# Designing a minibinder against a four-helix bundle protein

The target is a four-helix bundle protein from Pseudomonadota, possibly one domain of a longer chain. Its binding site is a helical surface where leucines and aromatic residues are bordered by charged, mostly acidic, side chains.

Target sequence: MADGRVGVATSVWDMIVFQKAYAAALEIHRIAQTFPKHEQYELASQLRRSSKSICANLAEGRARQQGSTAEFRRFALIALGSTDESALWCRFAKDLGYLTEDQFQKLSGQYVEIAKMLNGLIAKLK

The 65-residue starting binder: DSEEILAEFKELVKNGKKSEVESEFRKLKKKFLKELRSGEEISKEESKAMYEIFRLYRRYKRENA

Predicted complex (target, then binder):
Amino acid sequence: MADGRVGVATSVWDMIVFQKAYAAALEIHRIAQTFPKHEQYELASQLRRSSKSICANLAEGRARQQGSTAEFRRFALIALGSTDESALWCRFAKDLGYLTEDQFQKLSGQYVEIAKMLNGLIAKLK
Amino acid sequence: DSEEILAEFKELVKNGKKSEVESEFRKLKKKFLKELRSGEEISKEESKAMYEIFRLYRRYKRENA
């Protein structure tokens, strides 16, 4: 039965915040490959993990949405934490010389936007 | 200053109790994330020191798991 969810997106792929997080994760994946070899098990690994975690937690929360708004909200909060973590790793990558200023500004802006959208989602799910 | 904070954290991971290491790391991380989100000026020296603190903490956790 389609109770209150008729006309709502049926896939996490319809969520704008997910699309933005996914695009950022793909860009991170490509750029992190250029980091020094010693960072492949350190900063690059952490950044790839945290950027993909945003997507994974949104997907998990979306899958639980029909059963529990509280569960969706909990996974959105985890995704927000991963967003902050991704911004943190990007800042380290810039200051260590692995990202250009332009690359950093683009990625940082993407994560600021994702964080704003997640905060809006979290507030809506109260 | 950032060099001093890093030196203190190095001593803490060598000599401190698990609860003290966890508490101090959480405090430093929270402060740094707050500064980053607020758009405050963070020097490269402060950023590099914080990155080293993250590395030390990750090593500490592996060795004390």

Target L88, W89, F92 and L96 form the hydrophobic center of the site, with E39, E42, D84, E85, R91 and D95 around it. The binder meets this surface with helices 2 and 3 and the loop between them.

All structures and outcomes here are computed predictions, unconfirmed by experiment. Each candidate mutates the parent sequence, meaning the best binder so far, and replaces it only if it ranks higher.

## The hydrophobic center and its surroundings

F32W+S43I+K44S is predicted to bind worse than the parent sequence. On binder helix 2, W32 covers target L88 and F92 as phenylalanine does, and loop position 43 makes no lasting contact in either form. On helix 3, the short S44 gives up lysine's packing against target D95. Binder K29 gains a salt bridge to target E85, but binder F54 loses target L88 and F92, perhaps because the larger tryptophan crowds it.

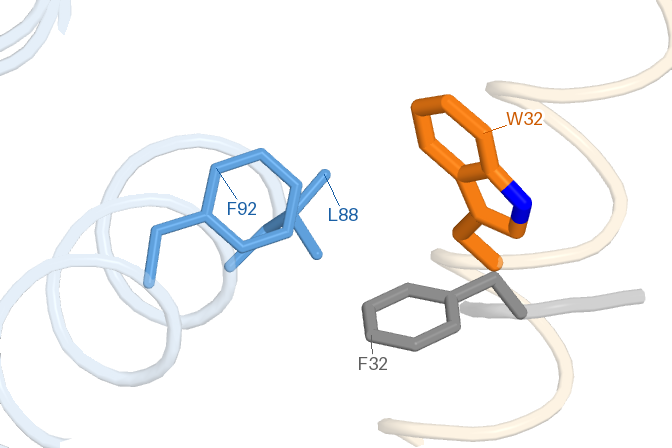
F32W beside target L88 and F92, with the old side chain in gray, the new one in orange and target residues in blue. Here and below, any dashes link polar atoms that lie close in one sampled model; the text follows the consensus of the predictions, so the two can differ.

With L33E+R37N+K48Y, computed binding goes down sharply. In the parent sequence, binder L33 and K48 rest on target L88 and L96, respectively, and binder R37 forms a salt bridge with target D84. The candidate cannot be placed reliably, so its contacts are unknown. Adding a carboxylate and removing a positive charge near an acidic surface is a plausible cause.

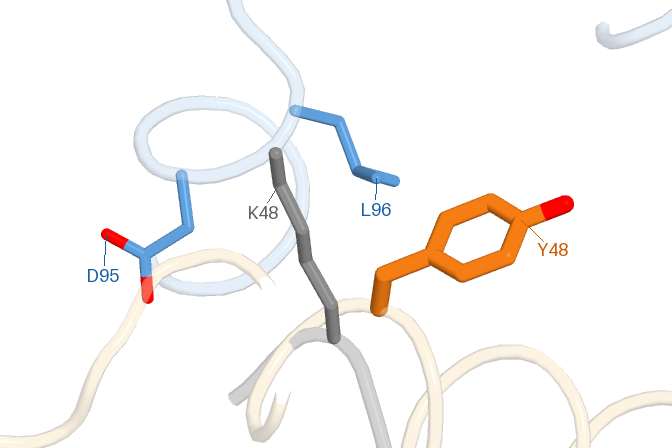
K48Y with target D95 and L96.

The candidate F32L+K44H+F54Y ranks lower. Binder L32 retains target L88 and F92, but H44 only grazes target D95. Binder Y54 keeps target W89 while trading L88 and F92 for the polar Q46. Its hydroxyl may draw the ring away from the hydrophobic center, though the three mutations cannot be judged separately.

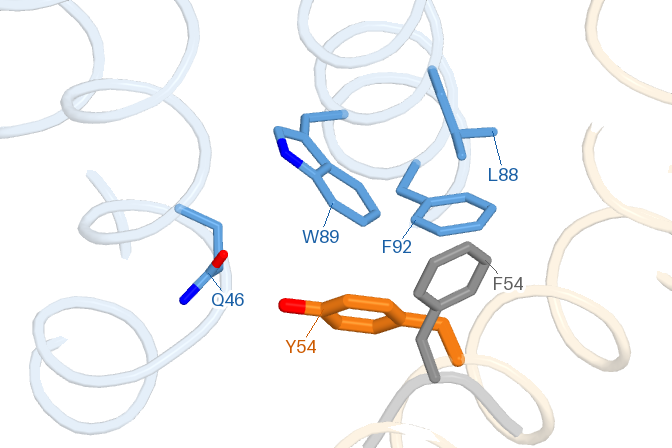
F54Y among target Q46, L88, W89 and F92.

K10R leaves computed binding essentially unchanged and is not kept. Position 10 lies on binder helix 1, where neither lysine nor arginine holds a contact with the target, so exchanging one positive side chain for another has little to alter.

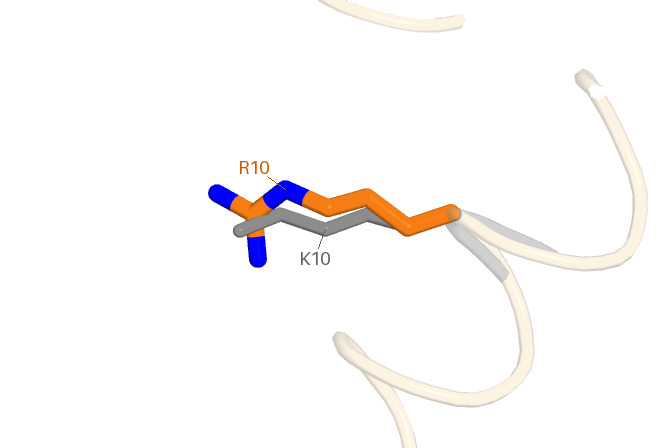
K10R, with no target residue near enough to draw.

L33I+M50H+F54M is computed to be unfavorable. Binder position 33 shifts from target L88 to D84. On helix 3, H50 still meets target F92, and M54 still meets target L88, W89 and F92. With so much preserved, the contacts explain little, although a polar histidine and a flexible methionine may fit this aromatic surface less well.

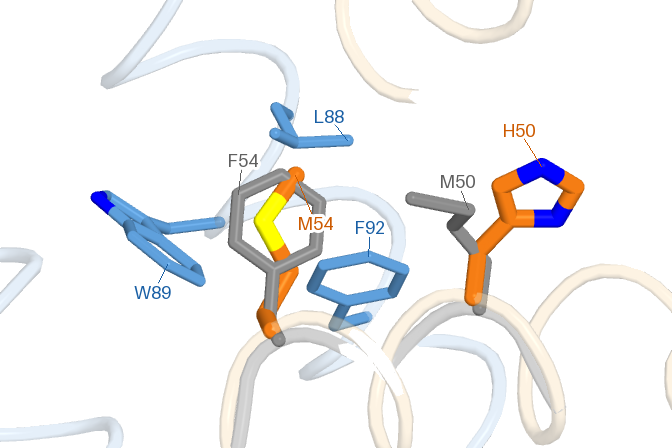
F54M and M50H against target L88, W89 and F92.

## Helix 3 and the acidic border

L33F+L36I+R58K ranks below the parent sequence. Binder F33 spreads over target D84, E85 and L88, and I36 keeps leucine's contact with target R91. Near the end of helix 3, K58 preserves the salt bridge to target E42 but exchanges packing on target Q46 for a hydrogen bond to the backbone of target Y41. These contacts reveal no clear cause for the decline.

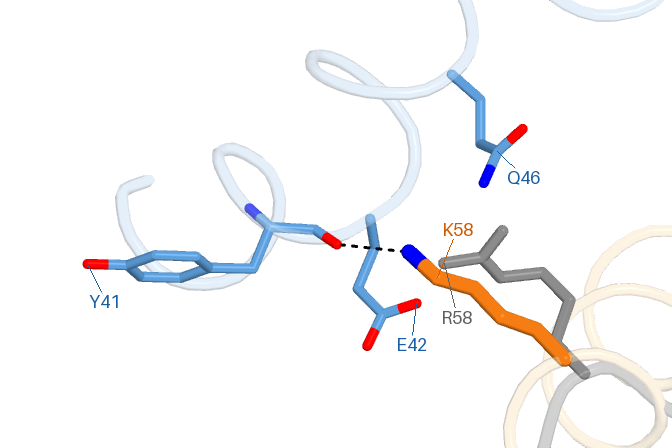
R58K near target Y41, E42 and Q46.

The single mutation S47A is predicted to bind much worse. Binder S47, early in helix 3, sits against target D95 and hydrogen-bonds to it. Alanine lacks only the hydroxyl, yet the candidate has no dependable bound arrangement. This suggests that the small polar side chain helps fix the helix in place.

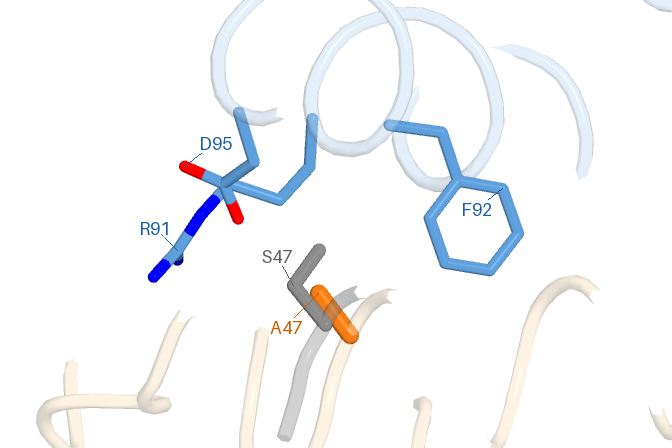
S47A with target R91, F92 and D95.

For Y51F, computed binding falls steeply. Binder Y51 lays its ring against target L43, F92 and L96 while hydrogen-bonding to target E39. Without the hydroxyl, the binder's placement becomes uncertain. A wholly nonpolar ring seems poorly suited to this boundary between hydrophobic and acidic surface.

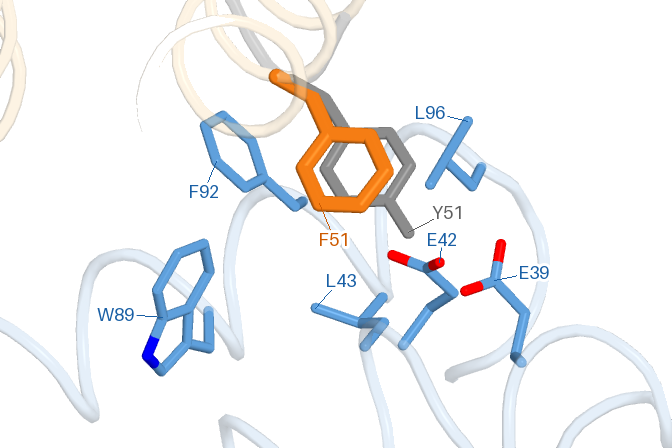
Y51F surrounded by target E39, L43, F92 and L96.

K48S+F54H+R55Y is computed to be strongly unfavorable. In the parent sequence, binder K48 touches target L96, F54 covers target L88, W89 and F92, and R55 just brushes target E42. No trustworthy complex emerges for the candidate. Serine and histidine both offer less nonpolar surface than the residues they replace, which may account for the loss.

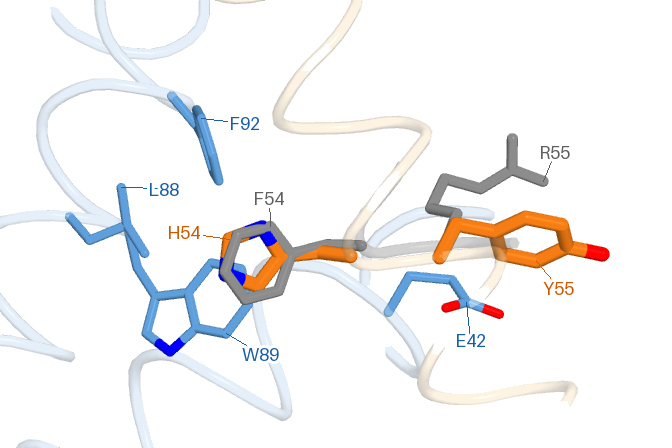
F54H and R55Y with target E42, L88, W89 and F92.

L33I+K48L+Y51N is predicted to bind better and becomes the parent sequence. Binder I33 touches target D84 as well as L88, and L48 touches target D95 as well as L96. Binder N51 keeps target F92 but loses E39, L43 and L96, so the tyrosine hydrogen bond is dispensable in this setting. Elsewhere, binder K29 gains a salt bridge to target E85. Leucine plausibly suits target L96 better than lysine does, but its contribution is not isolated.

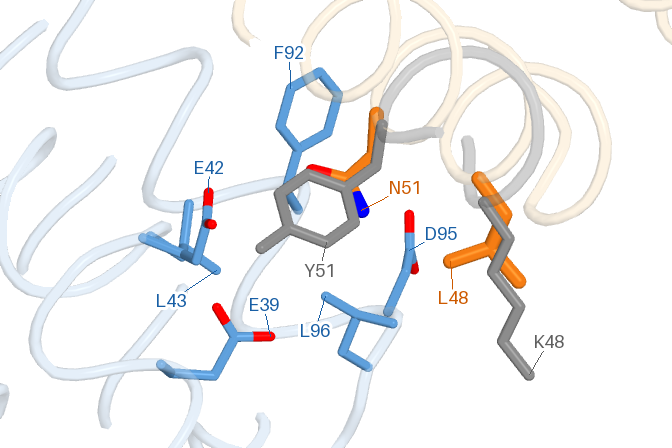
Y51N and K48L with target E39, L43, F92, D95 and L96.

R37F+R55K+R58S ranks far lower than this new parent sequence. The binder arginines at 37, 55 and 58 form salt bridges with target D84, E39 and E42, respectively, and the candidate has no well-defined position on the target. Lysine retains a charge, but phenylalanine and serine cannot form such bridges, so lost charge pairing is a likely explanation.

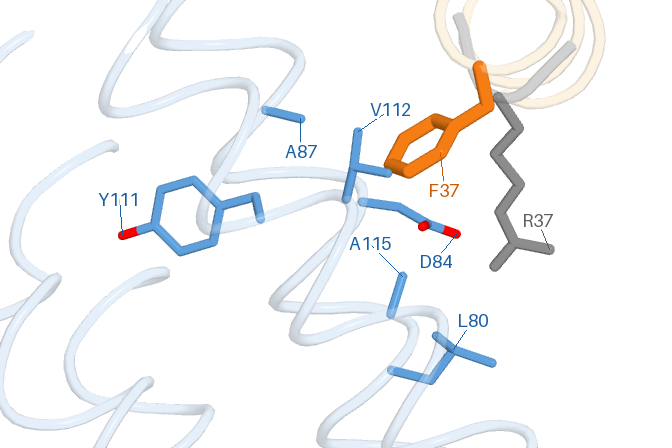
R37F near target L80, D84 and A87.

## Helix 2 and its aromatic neighbors

With F32M+I33L+N51Y, computed binding goes up, and all three mutations are carried forward. Binder M32 keeps target L88 and F92, and L33 keeps target D84 and L88. Y51 recovers its hydrogen bond to target E39 and its packing on target L43 and L96, while binder R55 loses its bridge to E39. The restored tyrosine may supply the gain, though methionine could also contribute. Since two of these mutations are reversions, the parent sequence now differs from the start only by F32M+K48L.

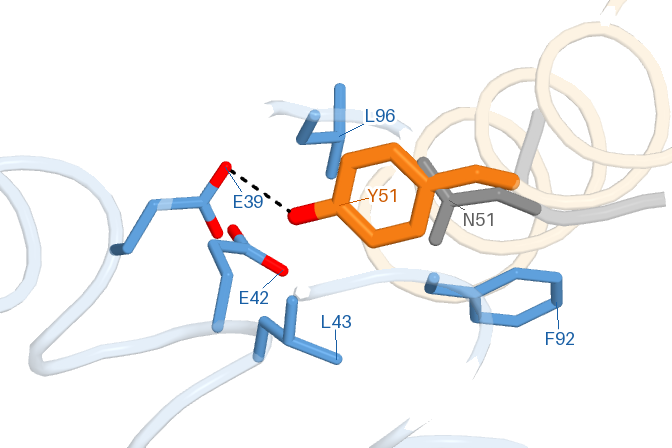
N51Y among target E39, L43, F92 and L96.

F25Y is computed to be favorable and joins the parent sequence. On binder helix 2, F25 has no persistent target contact, whereas Y25 lightly touches target W89. Binder K29, a turn away, now lies against W89 too. The added hydroxyl may help organize this edge of the interface, since the direct contact seems too faint to explain the improvement alone.

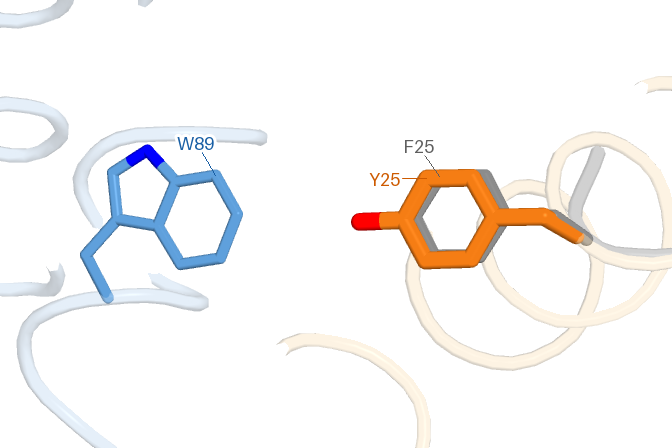
F25Y beside target W89.

## The loop and the flanks of the interface

M32Y+L36M+I42K is predicted to bind far worse. Binder Y32 and M36 both keep target L88, but they lose target F92 and A87, respectively. In the loop, K42 retains the backbone hydrogen bond to target R91 without isoleucine's packing against that residue. Packing thins at every mutated position, and any or all of these losses could be responsible.

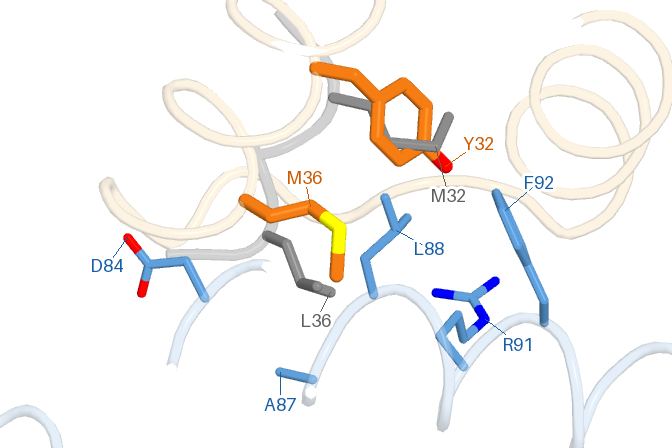
L36M and M32Y with target A87, L88, R91 and F92.

I42L+L48N+R58K sends computed binding far down. In the parent sequence, binder I42 lies against target R91, L48 against target D95 and L96, and R58 bonds to target Y41 and E42. The candidate's geometry is too uncertain to interpret. A polar asparagine beside target L96 is one suspect, but R58K also appears in an earlier unfavorable candidate and cannot be assumed harmless.

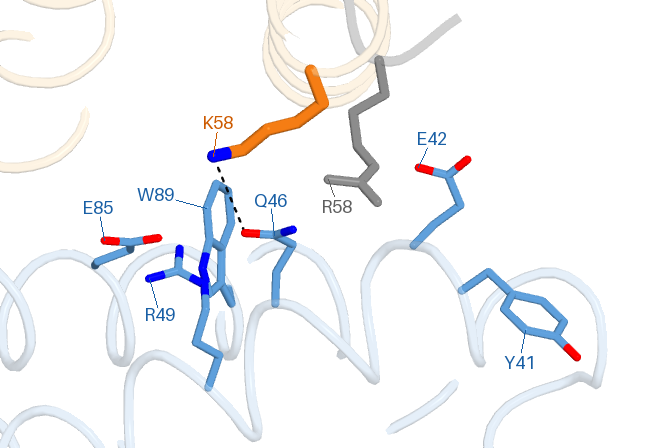
R58K with target Y41, E42, Q46 and nearby residues.

R58Y ranks much lower than the parent sequence. Binder R58 forms a salt bridge with target E42 and a hydrogen bond with the backbone of target Y41. Tyrosine loses both and rests on target Q46 instead. Binder F54 gains contact with target F92, but this does not compensate, which suggests that position 58 depends on a long, positive side chain.

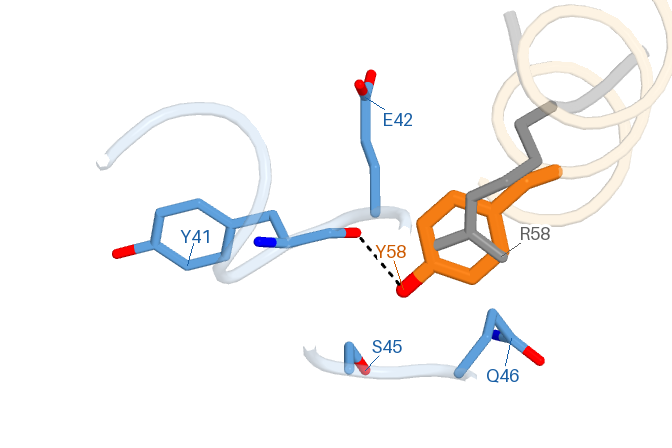
R58Y near target Y41, E42, S45 and Q46.

## The whole interface

The best design carries F25Y+F32M+K48L. It is predicted to bind far better than the start, and its interface is modelled with confidence.

Final sequence: DSEEILAEFKELVKNGKKSEVESEYRKLKKKMLKELRSGEEISKEESLAMYEIFRLYRRYKRENA

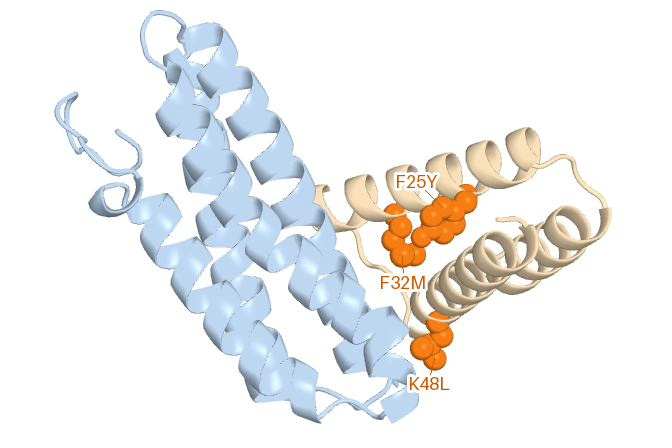
The final complex, with the target in pale blue, the binder in pale orange and side chains that differ from the start as orange spheres.

The predictions favor a binder that covers the target's hydrophobic center with nonpolar side chains. Binder M32, L33 and L36 gather around target L88, while M50 meets target F92, F54 meets target W89 and L48 meets target L96. In the loop, I42 holds target R91 through packing and a backbone hydrogen bond. At binder position 25, tyrosine is preferred to phenylalanine.

Around that center, the predictions favor partners for the target's acids. Binder K29, R37 and R58 pair with target E85, D84 and E42, respectively, and binder R62 also reaches E42. The hydroxyls of binder S47 and Y51 bond to target D95 and E39.

The clearest changes to avoid are S47A, Y51F and R58Y, each strongly unfavorable on its own in the predictions. Larger aromatics at binder position 32, small polar residues at 48 and replacements for F54 or R37 also look unpromising, although that evidence comes only from combined mutations.